Researcher: The target is a carrier domain-containing protein from Bacteria candidate phyla, possibly a single domain of it.

Target sequence: MRRAAGTGPAFMTDRDALLEALRAIVARVAGPTRAPAGDMGAETPLTEGGWWLDSVELLEVIVACETEFGITFEPASDLVDDAFRTLGTLAAVIQTKNPELSRA

Starting nanobody: QVQLVESGGGLVQAGGSLRLSCAASRSDVEIVLFGWYRQAPGKQRELVADILLGGFTRYADSVKGRFTIARDNAKNTAYLQMNSLKPEDTAVYYCNAIILRNFREQLWGQGTQVTVSS

Computed backbone of the complex, before any changes:
Amino acid sequence: MRRAAGTGPAFMTDRDALLEALRAIVARVAGPTRAPAGDMGAETPLTEGGWWLDSVELLEVIVACETEFGITFEPASDLVDDAFRTLGTLAAVIQTKNPELSRA
Amino acid sequence: QVQLVESGGGLVQAGGSLRLSCAASRSDVEIVLFGWYRQAPGKQRELVADILLGGFTRYADSVKGRFTIARDNAKNTAYLQMNSLKPEDTAVYYCNAIILRNFREQLWGQGTQVTVSS
Repeated sequence: MRRAAGTGPAFMTDRDALLEALRAIVARVAGPTRAPAGDMGAETPLTEGGWWLDSVELLEVIVACETEFGITFEPASDLVDDAFRTLGTLAAVIQTKNPELSRA
Repeated sequence: QVQLVESGGGLVQAGGSLRLSCAASRSDVEIVLFGWYRQAPGKQRELVADILLGGFTRYADSVKGRFTIARDNAKNTAYLQMNSLKPEDTAVYYCNAIILRNFREQLWGQGTQVTVSS
């Protein structure tokens, strides 16, 4: 018996599902002309060398994440250090804010 | 209601330096983005630099290596250090801020004149 509803690795770890959702948000904000070619993963920079987002686009991603994942960022504690460096670093912050997206 | 107060503008000879400051009138509002824009007579307002709460910065190509933006979150204040000034930097400089909760609403200062003489 073969379950087609589980299309590929769509039911991977909760982190993998989060990374896929984040990629979709970033792609939407960046627009079709700036989506990086090929496969992009957790280590892809959100800015130079990757998605090339600017400061306002990073804020758009942050706001979209609050809606999509049911979280509220506290800027002074959540959006510091390297939170915006890659999809992976942003995913880690989101998992801290919404434990249901985390597999400890 | 939050107002932005700019200071530090003035007249300086080419090659000189100035430091602009932009202070928010309230300390209980988290500003997620401070920016500096400038407008020369007859030209459109253009981005000079901006800085996110986490420290990520962006600069216009024309000022990279000469200008540095910084912020002091305890004072809710942004700074623009302008070195190696050129006559082409002459403009009114405007502070800009974005509050996360009011992302669609940007705050603007009244502007401070920077004049660079030859």

Modeller: All structures and binding changes here are computed predictions, not measurements.

Researcher: What does V32A+G55V+L100F do to the binder? V32 touches target L59 and P75, L100 touches P75, and G55 has no steady partner.

Modeller: Computed binding goes up sharply, making this the running best. A32 keeps target L59, V55 reaches V80 and F84, and F100 spans L59, I62 and P75. Covering more hydrophobic surface probably helps, though no edit can be credited individually.

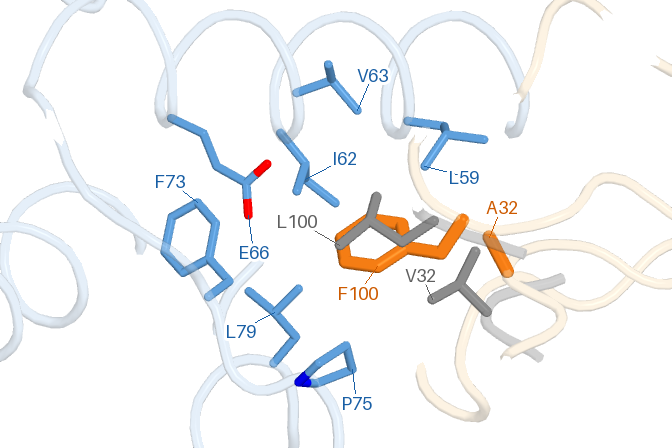
L100F and V32A near target L59, I62 and P75, with old side chains gray, new ones orange and target residues blue. These views use one predicted model apiece and draw its polar contacts as dashes; the description keeps to bonds found in a majority of the models.

Researcher: With those carried forward, what about F56D? Binder F56 lies against target T47, S55 and L58.

Modeller: It is predicted to bind worse. D56 touches only target F84; a small, charged group likely cannot replace the ring's packing.

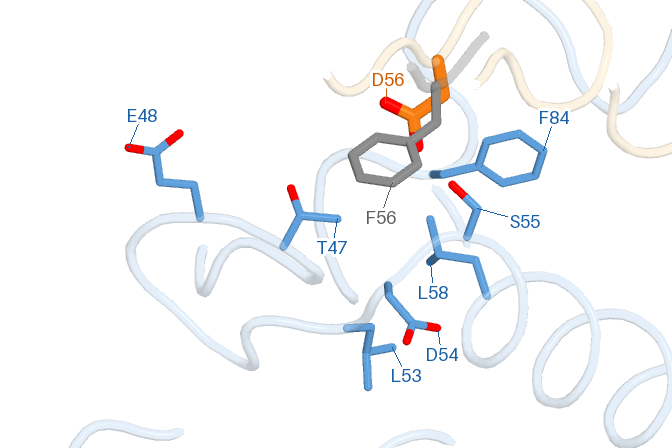
F56D near target T47, S55, L58 and F84.

Researcher: And F103Y? Binder F103 rests on target E60 and V63.

Modeller: Computed binding is about the same, so F103 stays. Tyrosine keeps those contacts and adds target L59, but its hydroxyl apparently offers little.

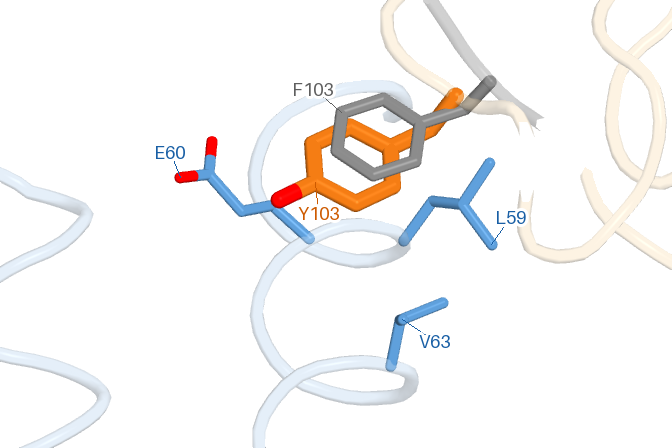
F103Y beside target L59, E60 and V63.

Researcher: Binder R58 forms a salt bridge with target D54. What happens with R58E?

Modeller: The modelled interface improves, and E58 joins the running best. It still touches target D54 and hydrogen-bonds to S55 and its backbone. S55 lies at a helix's start, where exposed backbone amides suit a carboxylate, which may outweigh the lost salt bridge.

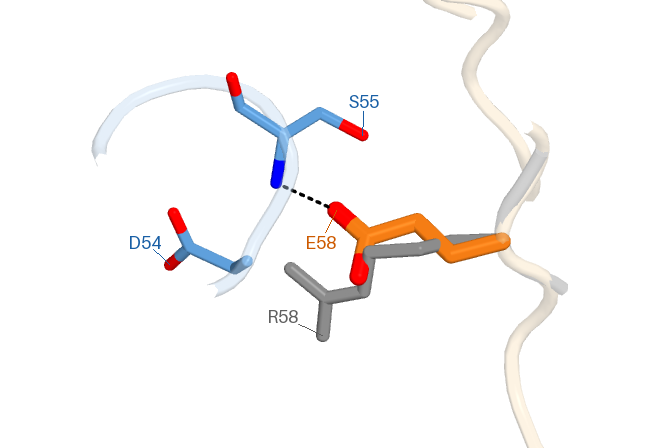
R58E beside target D54 and S55.

Researcher: How about F100Y+F103I+E105D in CDR3? F100 contacts target L59, I62 and P75, F103 contacts L59, E60 and V63, and E105 has no lasting contact.

Modeller: The prediction hardly moves, and the running best stands. Y100 adds a hydrogen bond to target E66, I103 loses V63, and D105 stays unengaged. These effects may be small or may cancel.

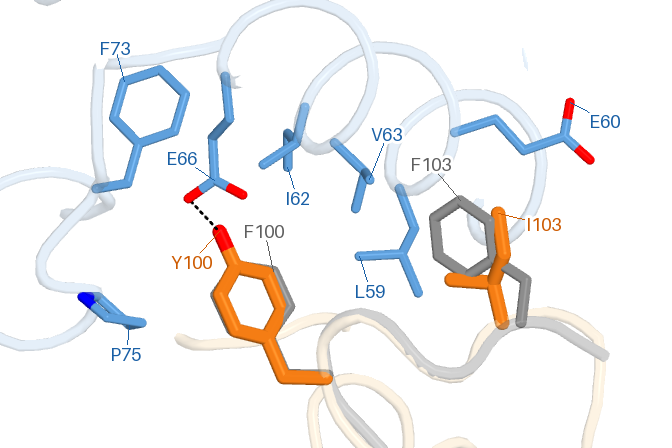
F100Y and F103I near target L59, V63, E66 and P75.

Researcher: What of E58D+F100I+R101L? E58 bonds to target S55, F100 covers the L59 patch, and R101 forms a salt bridge with target E66 and a hydrogen bond to the F73 backbone.

Modeller: The calculation strongly disfavors it. D58 only grazes target D54 and S55, I100 scarcely reaches P75, and L101 has no stable partner. Shorter side chains and the lost positive charge probably loosen several anchors together.

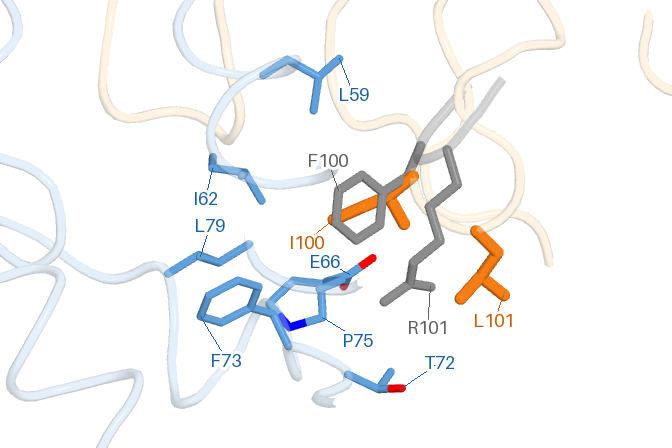
F100I and R101L near target E66, F73 and P75.

Researcher: And D50S+F103L? D50 hydrogen-bonds to target S55, while F103 meets target L59, E60 and V63.

Modeller: Computed binding goes down. Both new residues keep those partners, although binder L53 loses target F84. Serine may form a weaker hydrogen bond than aspartate, but the contacts leave the cause unclear.

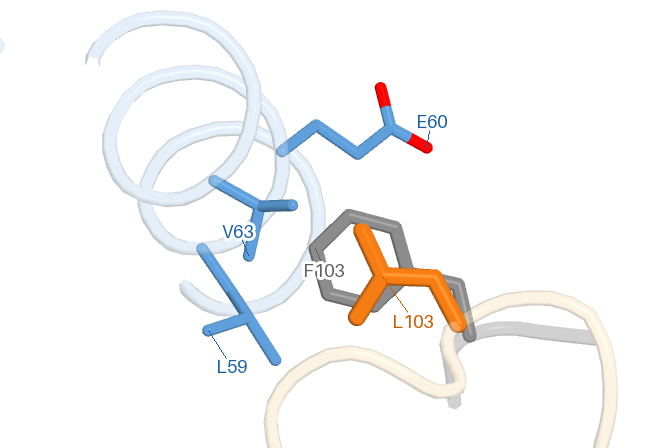
F103L beside target L59, E60 and V63.

Researcher: L52F+F103W enlarges both side chains. L52 sits against target L58, L59 and F84, and F103 against L59, E60 and V63. What follows?

Modeller: The modelled interface deteriorates. F52 adds target S55 and I62, W103 keeps the same neighbors, and binder E58 now lies near the like charge of target D54. The added bulk may shift the fit unfavorably.

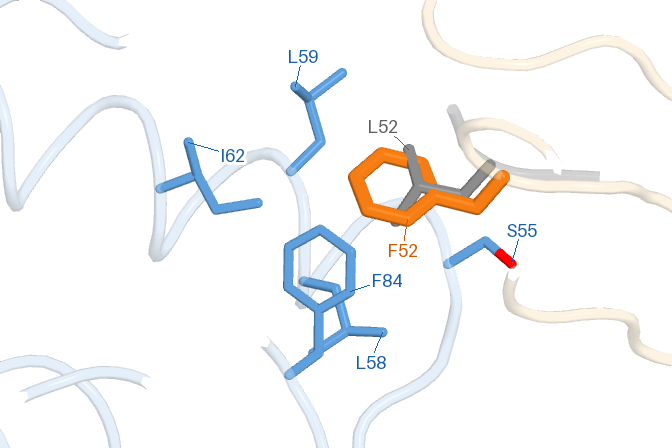
L52F among target S55, L58, L59, I62 and F84.

Researcher: What about L52E+V55N in CDR2? L52 touches target L58, L59 and F84, and V55 touches target V80 and F84.

Modeller: This design is predicted to bind far worse. It cannot be placed reliably on the target, so its contacts are unknown. Burying charged and polar groups against a hydrophobic surface is probably too costly.

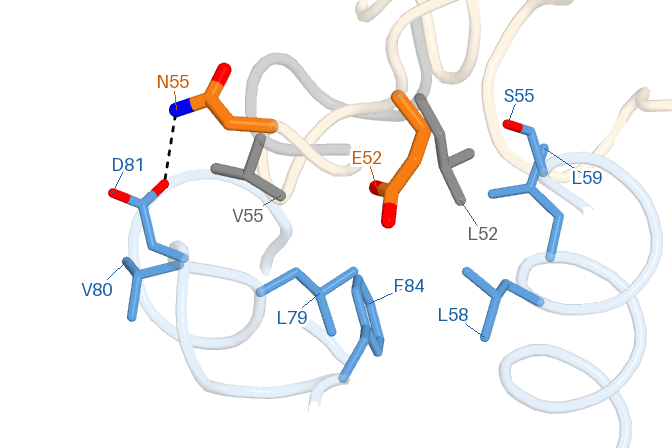
L52E and V55N with target L58, L59, V80 and F84.

Researcher: And F103I alone, replacing the ring that meets target L59, E60 and V63?

Modeller: Computed binding holds roughly level, and the edit is not kept. I103 loses target V63, while binder I98 picks up target L59. Position 103 does not seem to need a ring.

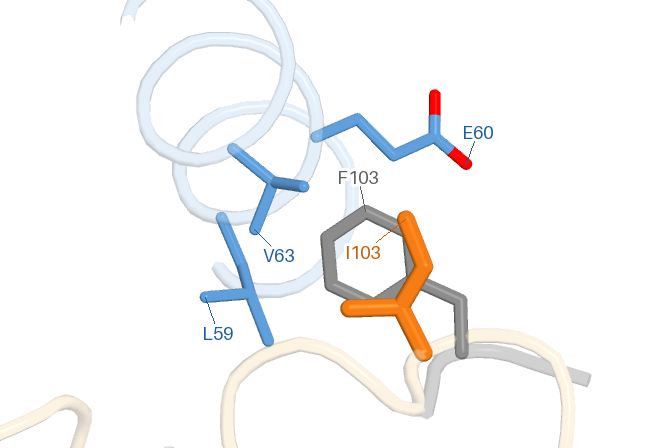
F103I beside target L59, E60 and V63.

Researcher: Binder E58 touches target D54 and bonds to S55 and its backbone. How does E58H fare?

Modeller: It is disfavored by the calculation. Histidine still bonds to target S55 but loses the backbone bond and the D54 contact. Glutamate's reach and charge likely suit this helix end better.

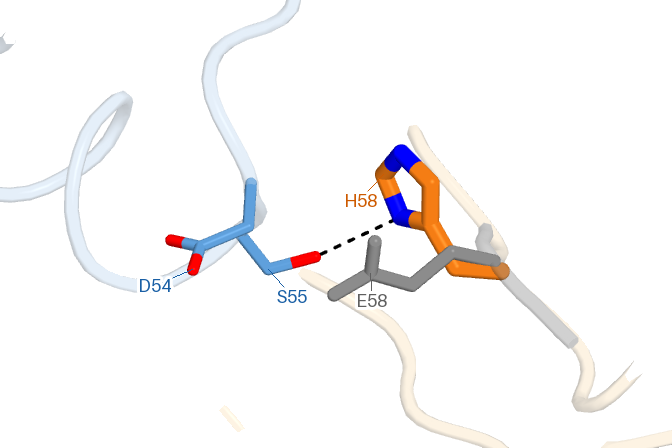
E58H beside target D54 and S55.

Researcher: What happens with L33Y+L53K+F56T? Binder L33 meets target S55 and V56, binder L53 meets P75, L79 and F84, and binder F56 meets T47, S55 and L58.

Modeller: Computed binding drops steeply, and no dependable bound arrangement emerges. A charge facing nonpolar residues, a lost ring or crowding at position 33 could each contribute.

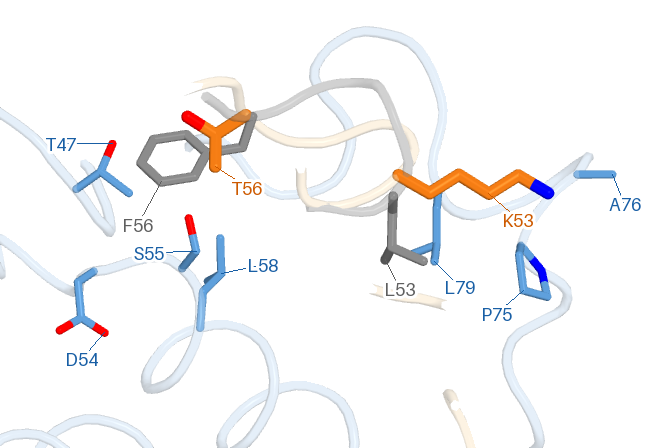
L53K and F56T with target T47, L58, P75 and L79.

Researcher: And L33V+D50S+E58Q? All three old residues contact target S55, with L33 also touching target V56 and E58 touching D54.

Modeller: It is predicted to bind worse. V33 loses target V56, while S50 and Q58 preserve the hydrogen bonds. Neutral partners may hold S55 less firmly than carboxylates, though reduced packing could also be responsible.

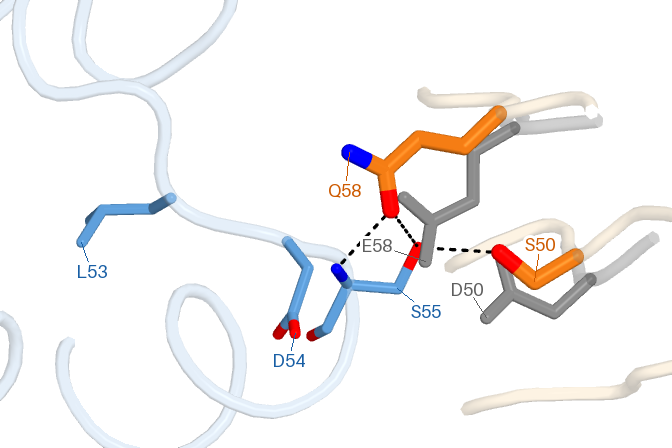
E58Q and D50S near target L53, D54 and S55.

Researcher: How about F56V+R101Y? F56 covers target T47, S55 and L58, and R101 engages target E66 and the F73 backbone.

Modeller: The modelled interface deteriorates badly. Binder V56 touches target L58 and F84, while Y101 hydrogen-bonds to E66 without the salt bridge or backbone bond. Both losing the ring at 56 and losing the charge at 101 plausibly matter.

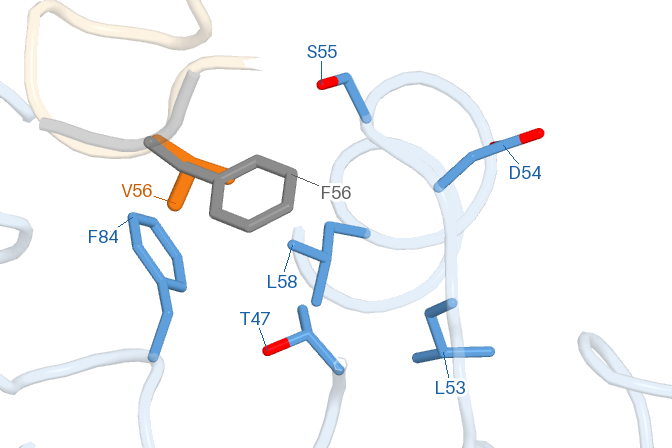
F56V near target T47, S55, L58 and F84.

Researcher: What does L52M do, where binder L52 meets target L58, L59 and F84?

Modeller: Computed binding falls a long way. Methionine keeps those partners and adds target S55, so the contacts don't explain it. Leucine's compact, branched shape may fit better than a longer or bulkier one.

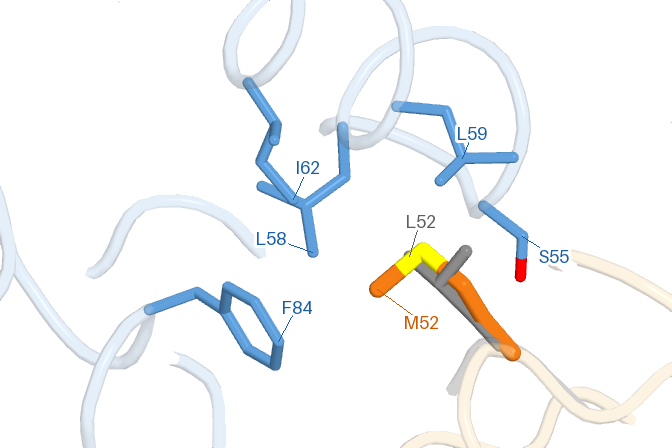
L52M among target S55, L58, L59 and F84.

Researcher: And L53F+F100Y? Binder L53 touches target P75, L79 and F84, and F100 touches target L59, I62 and P75.

Modeller: The calculation favors it, and it becomes the running best. F53 trades target F84 for I62, Y100 adds a hydrogen bond to E66, and binder V55 gains target L79. Fuller packing and the new bond may cooperate. Neither edit is isolated, and F100Y also appears in an earlier design with no net gain.

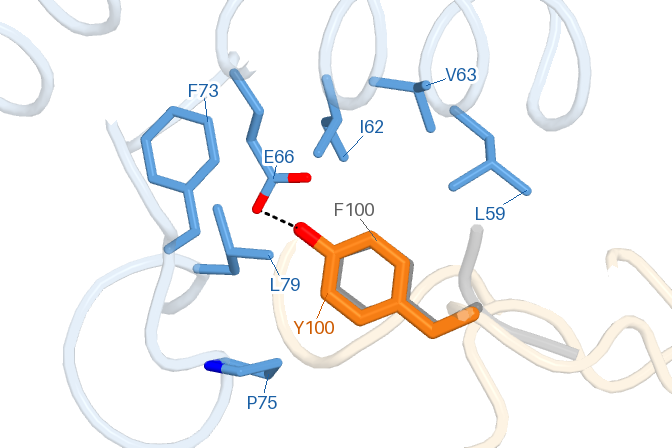
F100Y near target L59, I62, E66 and P75.

Researcher: Which design is best overall?

Modeller: The one carrying V32A+L53F+G55V+R58E+L100Y, which is predicted to bind far better than the start.

Its sequence: QVQLVESGGGLVQAGGSLRLSCAASRSDVEIALFGWYRQAPGKQRELVADILFGVFTEYADSVKGRFTIARDNAKNTAYLQMNSLKPEDTAVYYCNAIIYRNFREQLWGQGTQVTVSS

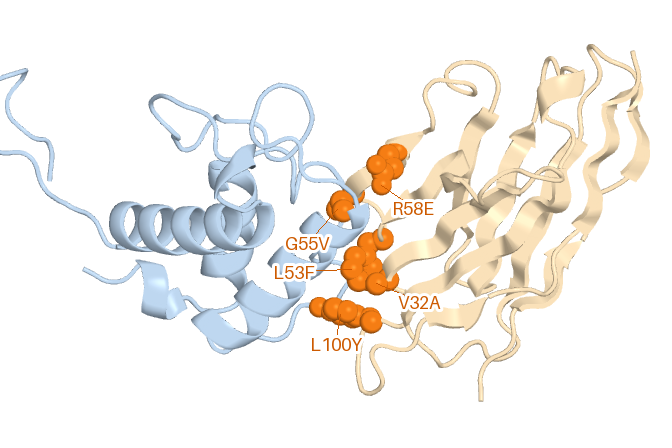
The whole final complex, with the target pale blue, the binder pale orange and side chains that differ from the start as orange spheres.

Researcher: What does this target want from a binder?

Modeller: The predictions favor well-fitted hydrophobic cover over target L58, L59, I62, P75, L79, V80 and F84. The binder supplies it with leucine at 52, valine at 55 and aromatic rings at 53, 56 and 100; single edits support L52 and F56 most directly. Around that core, they favor binder D50 and E58 bonding to target S55, and binder R101 pairing with target E66 and the F73 backbone. Binder position 103 tolerates tyrosine or isoleucine.

They disfavor designs that put charged or polar side chains at binder positions 52, 53, 55 or 56, swap L52 even for another hydrophobic residue, or shorten or neutralize the charged anchors. Extra contacts alone do not ensure better predicted binding.